Biochemist: The target is a type II toxin-antitoxin system RelE/ParE family toxin from Chitinophagaceae.

Target sequence: MFQDSPQNARKVRDDIIALTRKLPSNPGKYAPDKYKENNDGSYRAFEKHKYRIVYRILENEIRILRVRHTKMEPLPY

Starting nanobody: QVQLVESGGGLVQAGDSLRLACAASGIRFSFFDMGWFRQAPGKEREYIARILASDGSTYYADSVKGRYTISRDNAKNTAYLQMNSLKPEDTANYYCAAFYGGKDDFSPNNRIYWGQGTQVTVSS

Predicted complex (target, then binder):
């Protein structure tokens, strides 16, 4: 995580965790990840606090795949 | 292993009603939108109805709007299709489908879990 202040870094982490904890109640809230090649609709992404969070909807679970700063160039995968 | 099992099909007369059920297993039912499709002989599979996991909102194809009602019971892991005022042109194999929630499209890449189908035949 890019440094700002200790209080800001903790807030950023806590906000992202809170959003990920809400995913099971609405797994399809966020759009399919446009960087996922041949996406079957299960790979999803959202941005919060200049981070991009990628997750996957599986049959019985939500899996967080990556958390990356948006300054990093996204690559297809 | 994901399993969708349709039931309630059969032979009925024009004007009758019929209720289909789709029992799901191997998925967390609350993650998935549920839908119904049908396929008449020699025709492509046709989208009929969808019910969202998120809030239970329903959507219908124009061909069945006003006559069909989709519903779900999350406690029973079951989706339903109530079909009223049936016509001979409703004769088809009816398929239950599960979709990733919140997605509202028929993208060719989207994974859909399919049931085996249940036959509905409407005689005149």
């Amino acid at each position: 995580m890019f440094q700002d202040s200790p209080q800001n870094a903790r807030k950023v982490r806590d906000d992202i965790i809170a959003l990920t904890r809400k995913l099971p109640s609405n797994p399809g809230k966020y759009a399919p990840d446009k960087y996922k090649e041949n996406n079957d609709g299960s790979y999803r992404a959202f941005e919060k606090h200049k981070y991009r969070i990628v997750y996957r909807i599986l049959e019985n679970e939500i899996r967080i795949l990556r958390v990356r700063h948006t300054k990093m160039e996204p690559l297809p995968y | 292993q994901v399993q969708l099992v349709e039931s309630g099909g059969g032979l009925v007369q024009a004007g009758d009603s019929l209720r289909l059920a789709c029992a799901a297993s191997g998925i967390r039912f609350s993650f998935f939108d549920m839908g119904w499709f049908r396929q008449a002989p020699g025709k492509e599979r046709e989208y009929i109805a969808r019910i969202l996991a998120s809030d239970g909102s329903t959507y219908y194809a124009d061909s069945v709007k006003g006559r069909y009602t989709i519903s779900r019971d999350n406690a029973k892991n079951t989706a339903y299709l109530q079909m009223n005022s049936l016509k001979p042109e409703d004769t088809a194999n009816y398929y239950c489908a599960a979709f990733y929630g919140g997605k509202d499209d028929f993208s060719p890449n989207n994974r859909i879990y399919w049931g085996q189908g249940t036959q509905v035949t409407v005689s005149s």

Structural biologist: All the structures and binding effects discussed here are computed predictions rather than measurements.

Biochemist: Numbering sequentially along each chain, the first candidate changes nanobody Ser54 to Thr, Gly102 to Ala and Asn109 to Tyr. How does it fare?

Structural biologist: It ranks far worse than its parent, the starting nanobody, and has no reliable predicted pose. The original residues only brush the target: Ser54 at Asn26, Gly102 at Gly28, and Asn109 at Asn38, Asn39 and Asp40. Added bulk may matter, but such light contacts don't explain the drop.

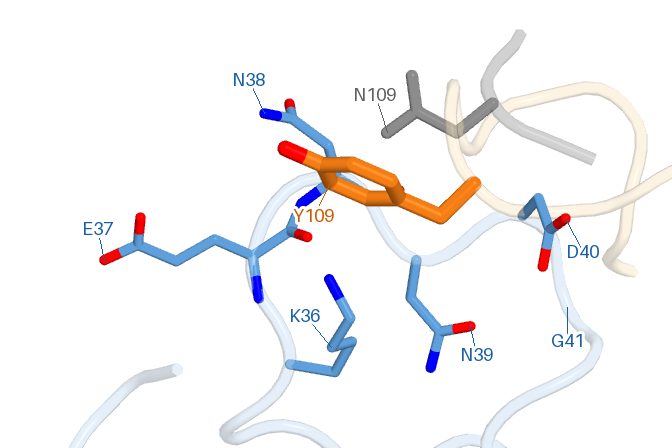
Asn109 to Tyr on the parent's pose near target Asn38, Asn39 and Asp40, with the old side chain gray, the new orange and target residues blue. Here and below, any dashes link polar atoms that lie close in one sampled model; the text follows the consensus of the predictions, so the two can differ.

Biochemist: What about Gly26 to Gln in CDR1 and Tyr100 to Ile in CDR3?

Structural biologist: That ranks better and becomes the parent. Position 26 keeps its hydrogen bond to target Asn60, made through the nanobody's backbone. Ile100 packs against target Ser42 and Ile57 as tyrosine does, but gives up Gly41. An aliphatic side chain may suit the nonpolar Ile57, though either change could be responsible.

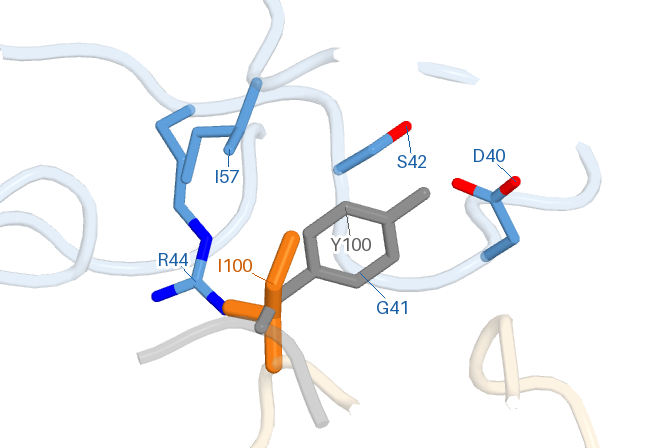
Tyr100 to Ile beside target Gly41, Ser42 and Ile57.

Biochemist: Further along CDR3, Asn110 to His and Arg111 to Gln?

Structural biologist: The pair ranks far worse, with no dependable pose. Both parent residues rest against target Asp40, and Arg111 adds a backbone hydrogen bond and a salt bridge. Removing the positive charge beside that acid is a plausible cause.

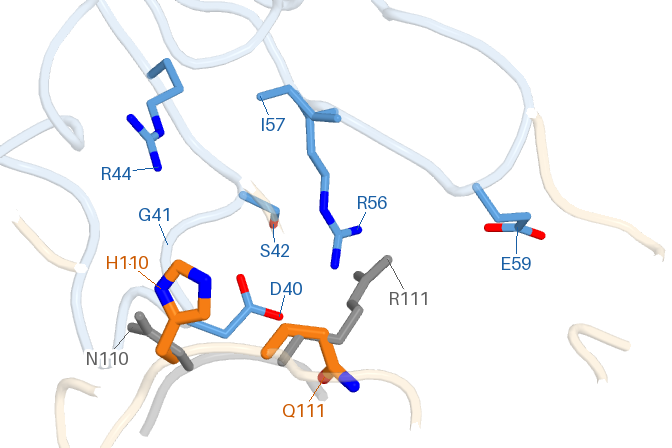
Asn110 to His and Arg111 to Gln near target Asp40 and Arg56.

Biochemist: And Arg28 to Ile with Ile100 to Phe?

Structural biologist: This ranks far worse and cannot be placed confidently. The parent's Arg28 hydrogen-bonds to target Glu59 and Asn60, and branched isoleucine might distort that stretch of CDR1. Phenylalanine could disturb packing at target Ser42 and Ile57, although tyrosine fits there, so ring size alone is a poor explanation.

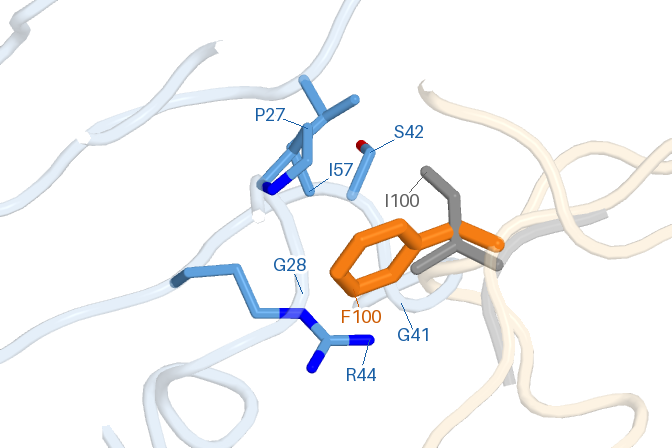
Ile100 to Phe on the parent's pose, near target Ser42 and Ile57.

Biochemist: What happens with Arg28 to Asn, Asn110 to Arg and Arg111 to Lys?

Structural biologist: The candidate ranks better, and all three carry forward. Asn28 keeps the backbone bonds to target Glu59 and Asn60, losing only arginine's side-chain bond. Lys111 retains the backbone bond and packing at target Asp40 without the salt bridge, while Arg110 merely grazes that residue. The salt bridge thus looks dispensable, though nearby positive charge may help. Elsewhere, nanobody Phe31 picks up target Asn60, and nanobody Lys103 gains a backbone bond with target Gly28 and packing against Ala31.

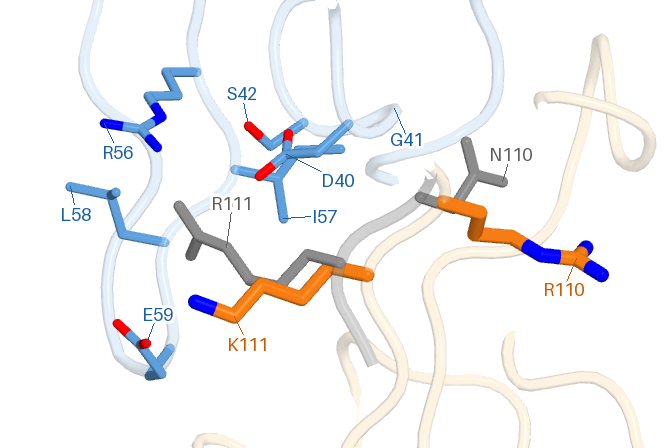
Asn110 to Arg and Arg111 to Lys near target Asp40.

Biochemist: From that parent, Phe31 to Leu, Phe32 to Tyr and Gly102 to Ser?

Structural biologist: Together they rank far worse, leaving the pose uncertain. In CDR1, Phe31 lies against target Pro24, Pro27, Asn60, Glu61 and Ile62, and Phe32 against Glu59. Leucine may cover the nonpolar prolines and isoleucine less well than a broad ring, but its effect isn't isolated.

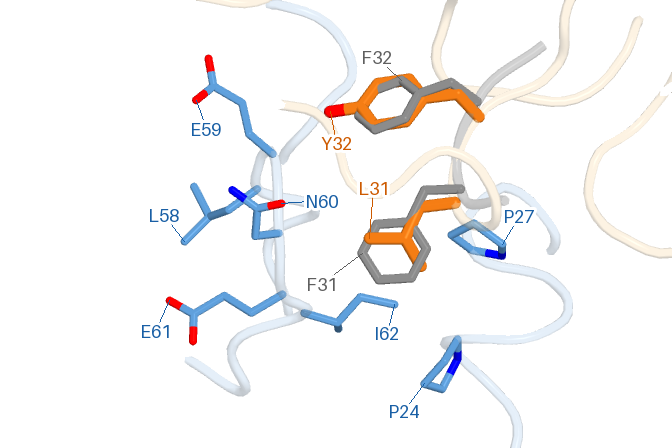
Phe31 to Leu and Phe32 to Tyr near target Pro24, Pro27, Glu59 and Ile62.

Biochemist: How about Phe31 to Arg, Asn109 to Asp and Tyr113 to Leu?

Structural biologist: That ranks far worse, without a trustworthy pose. Each change could hurt: arginine brings charge to Phe31's partly nonpolar site, aspartate puts like charge near target Asp40, and leucine cannot make Tyr113's hydrogen bond to target Glu59.

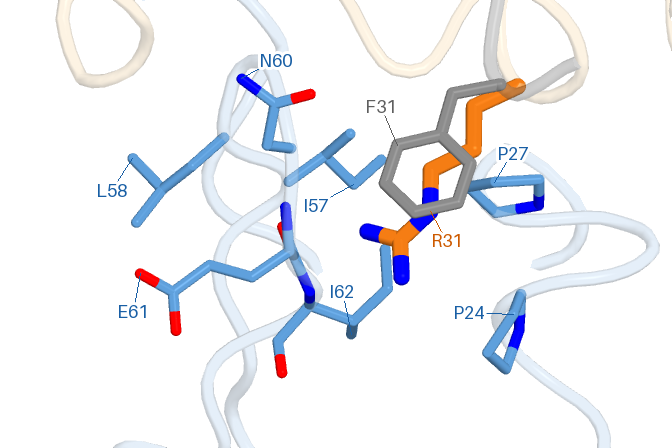
Phe31 to Arg on the parent's pose, near target Pro24, Pro27 and Ile62.

Biochemist: Phe31 to Ala, Phe32 to Leu and Arg110 to Tyr?

Structural biologist: This also ranks far worse, and no clear complex emerges. Arg110 hardly reaches target Asp40, so I suspect the loss of both rings, which cover the target's prolines and Glu59.

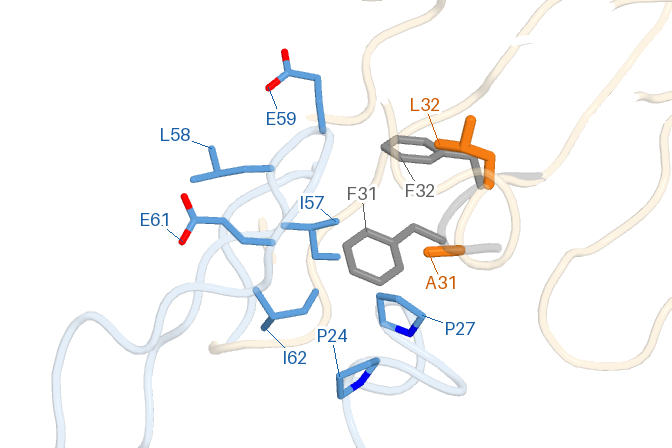
Phe31 to Ala and Phe32 to Leu on the parent's pose, near target Pro24, Pro27 and Glu59.

Biochemist: Back in CDR3, what do Ile100 to Asn and Lys103 to Asp do?

Structural biologist: They rank far worse, with the placement unresolved. Asparagine puts a polar amide where isoleucine meets target Ser42 and Ile57. Lys103 contacts target Ala31 and bonds through its backbone to Gly28 and Arg44, so reversing its charge might affect those bonds indirectly, through loop shape.

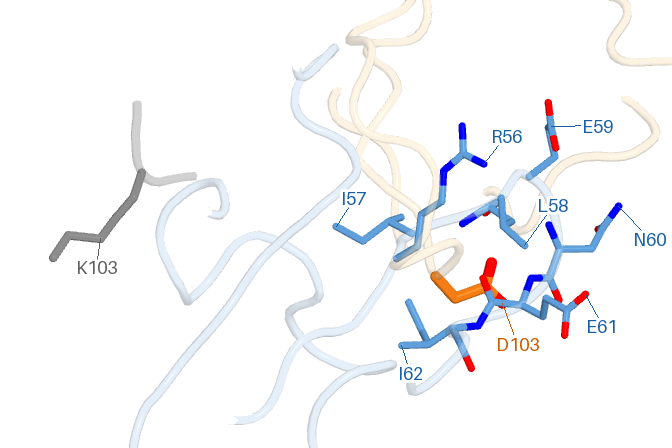
Lys103 to Asp on the parent's pose, with target Arg56 through Ile62.

Biochemist: And Asn28 to Arg with Lys111 to Ile?

Structural biologist: It ranks far worse and lacks a reliable pose. Earlier parents accommodate Arg28 at target Glu59 and Asn60, so suspicion falls on Ile111, which removes a positive charge and may disturb the backbone bond with target Asp40.

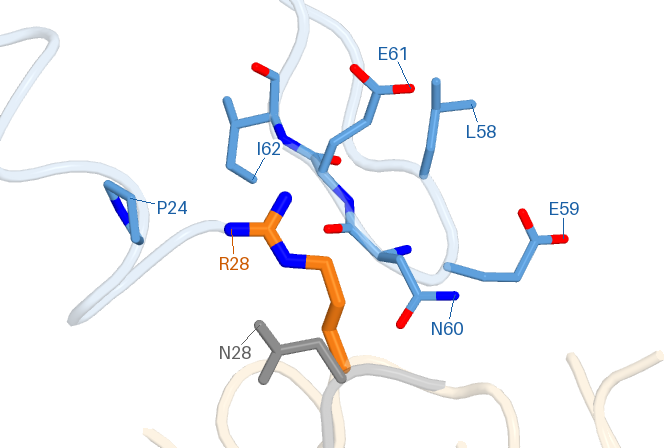
Asn28 to Arg on the parent's pose, near target Glu59 and Asn60.

Biochemist: What of Gly102 to His and Lys103 to Val?

Structural biologist: The result ranks far worse, with no settled pose. Gly102 skims target Gly28, where Lys103 makes a backbone bond. Glycine permits backbone angles that other residues disfavor, so replacing it beside a branched valine could reshape the loop.

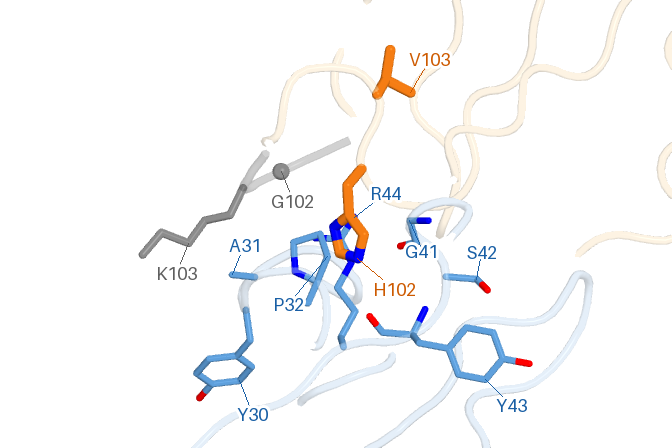
Gly102 to His and Lys103 to Val on the parent's pose, near target Ala31, Pro32 and Arg44.

Biochemist: Gly101 to Arg together with Gly102 to Tyr?

Structural biologist: That candidate ranks far worse and finds no convincing position. Both glycines lightly touch target Gly28, and Gly101 also approaches target Arg44. Large side chains may crowd this spot, and the two arginines could repel.

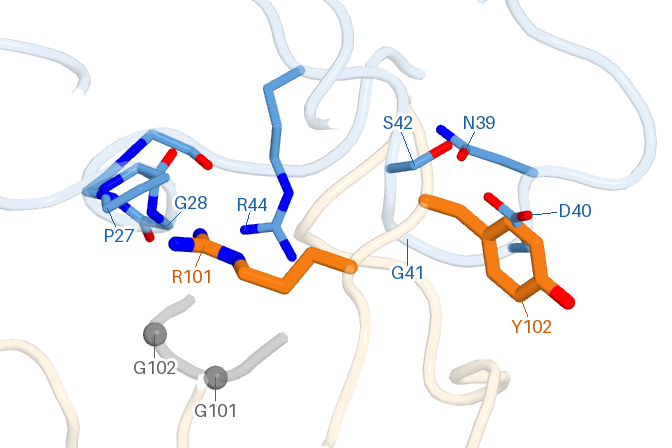
Gly101 to Arg and Gly102 to Tyr on the parent's pose, near target Gly28 and Arg44.

Biochemist: How does Gly102 to Asn fare with Tyr113 to Leu?

Structural biologist: It ranks far worse, its pose undetermined. Gly102 has little contact to lose, whereas Tyr113 both packs against and hydrogen-bonds to target Glu59. Leucine has no hydroxyl to offer that carboxylate, though either change could contribute.

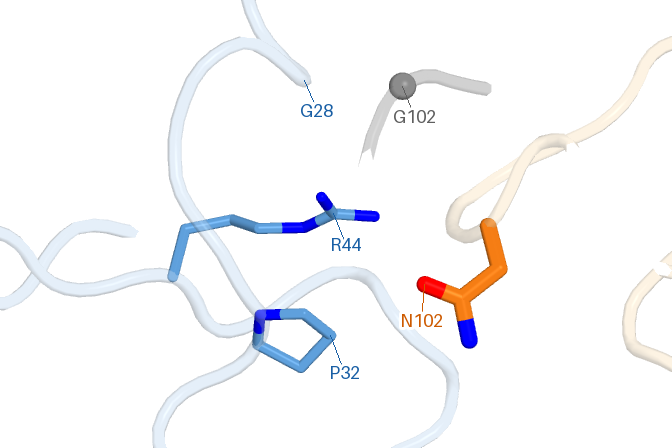
Gly102 to Asn on the parent's pose, near target Gly28, Pro32 and Arg44.

Biochemist: And Gly101 to Ala, Gly102 to Tyr and Tyr113 to Arg?

Structural biologist: These rank far worse, again without a credible pose. Arginine could in principle pair with target Glu59, but any such attraction apparently fails to offset replacing Tyr113 and both glycines near target Gly28.

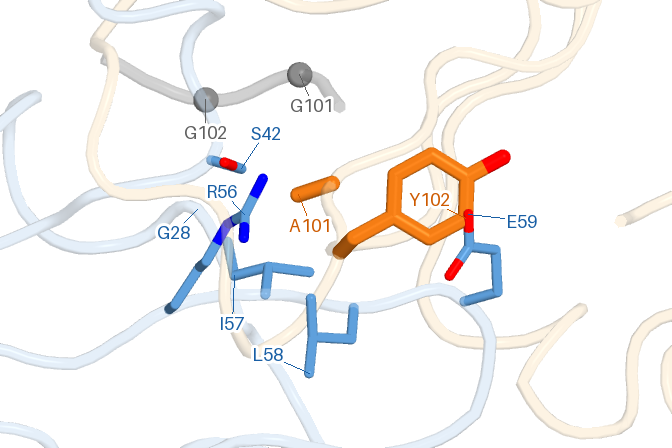
Gly101 to Ala and Gly102 to Tyr on the parent's pose, with target Gly28, Ser42 and Ile57.

Biochemist: What about Ser54 to Pro in CDR2, with Arg110 to Val?

Structural biologist: The pair ranks far worse and cannot be reliably positioned. Ser54 only grazes target Asn26, as Arg110 does Asp40, so contacts don't explain it. Proline and valine might constrain their loops unfavorably.

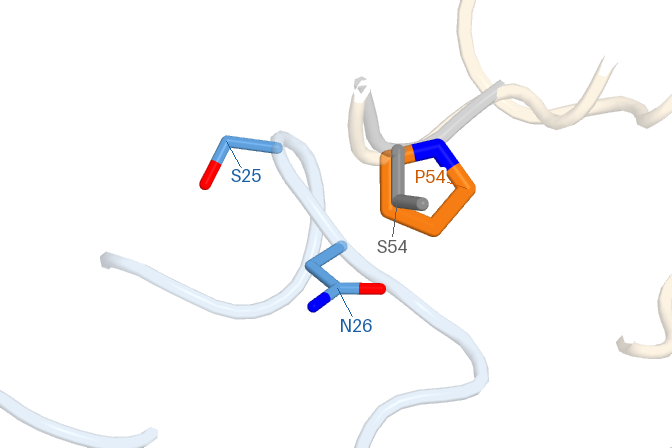
Ser54 to Pro on the parent's pose, near target Ser25 and Asn26.

Biochemist: In CDR1, Ile27 to Thr and Phe31 to Pro?

Structural biologist: This ranks far worse, with no well-defined complex. Ile27 makes only glancing contact with target Glu59 and Asn60. Proline seems the likelier problem, since it restricts the backbone and removes the ring lying against target Pro24, Pro27 and Ile62.

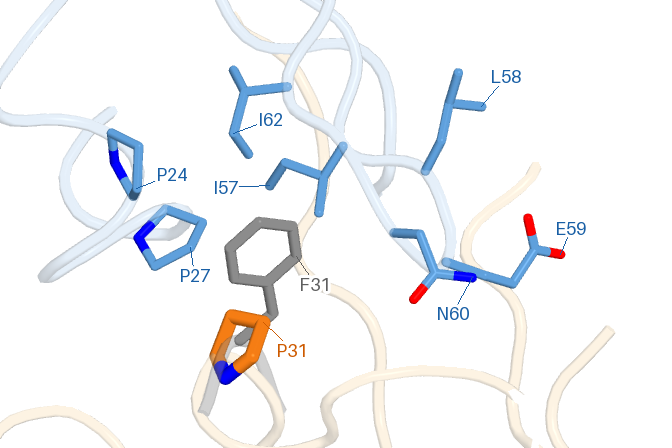
Phe31 to Pro on the parent's pose, near target Pro24, Pro27 and Ile62.

Biochemist: Gly102 to Asn with Asp104 to Val?

Structural biologist: It ranks worse, so the parent stays. Position 102 shifts its light contact from target Gly28 to Pro32 and Arg44, while Val104 loses aspartate's faint touch on Pro32. Nanobody Lys103 also lets go of target Gly28, Ala31 and Arg44. Because a pose survives with Asn102 here, Tyr113 to Leu probably contributes to the larger drop when those two are paired.

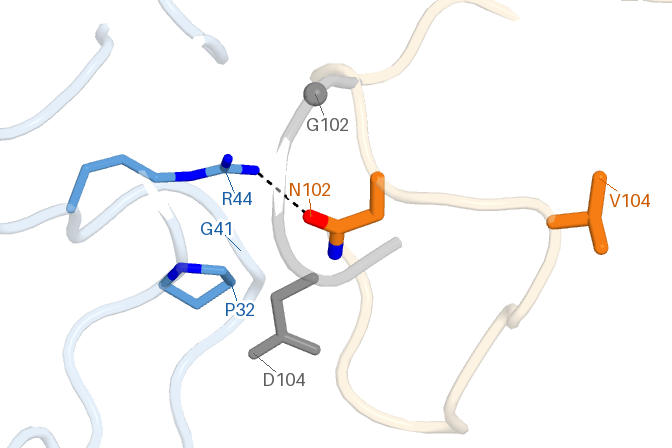
Gly102 to Asn and Asp104 to Val near target Pro32 and Arg44, with the parent laid onto the new pose.

Biochemist: And Phe99 to Gly with Ile100 to Leu?

Structural biologist: That ranks better, and both are kept. Leu100 packs against target Gly41 as well as Ser42 and Ile57, while position 99 has no steady target contact before or after. Nanobody Ile27 gains packing on target Glu59, and Phe32 on target Ile57. Lys103 loses its contacts here too, so they appear inessential. Leucine's shape, glycine's flexibility or both may seat the loops better.

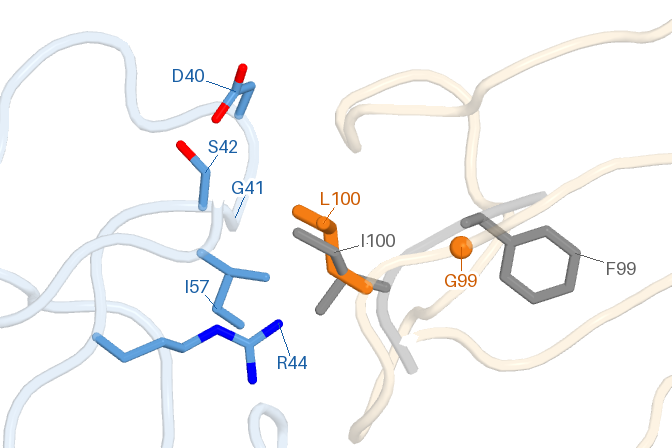
Phe99 to Gly and Ile100 to Leu with target Gly41, Ser42 and Ile57.

Biochemist: Which design is best overall?

Structural biologist: That last candidate, which carries Gln26, Asn28, Gly99, Leu100, Arg110 and Lys111. It ranks far better than the start and has a confidently predicted interface.

Final sequence: QVQLVESGGGLVQAGDSLRLACAASQINFSFFDMGWFRQAPGKEREYIARILASDGSTYYADSVKGRYTISRDNAKNTAYLQMNSLKPEDTANYYCAAGLGGKDDFSPNRKIYWGQGTQVTVSS

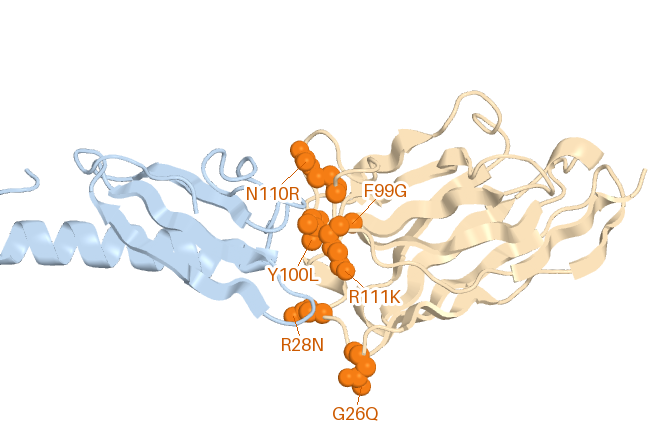
The final complex, with the target pale blue, the nanobody pale orange and side chains that differ from the start as orange spheres.

Biochemist: So what does this target want from a binder?

Structural biologist: The predictions favor an aromatic Phe31 against target Pro24, Pro27 and Ile62, and an aliphatic residue at 100 against target Gly41, Ser42 and Ile57. Around target Glu59, they favor nonpolar packing from Val2, Ile27 and Phe32, plus a hydrogen bond from Tyr113. Nanobody positions 26 and 28 hold the target's Glu59 and Asn60 loop through backbone bonds and allow some side-chain variety, while position 111 does best with lysine or arginine beside target Asp40.

They disfavor replacing Phe31, Phe32 or Tyr113, removing the charge at 111, or adding side chains at Gly101 and Gly102. Every candidate combines changes, so each preference for a single position remains an inference.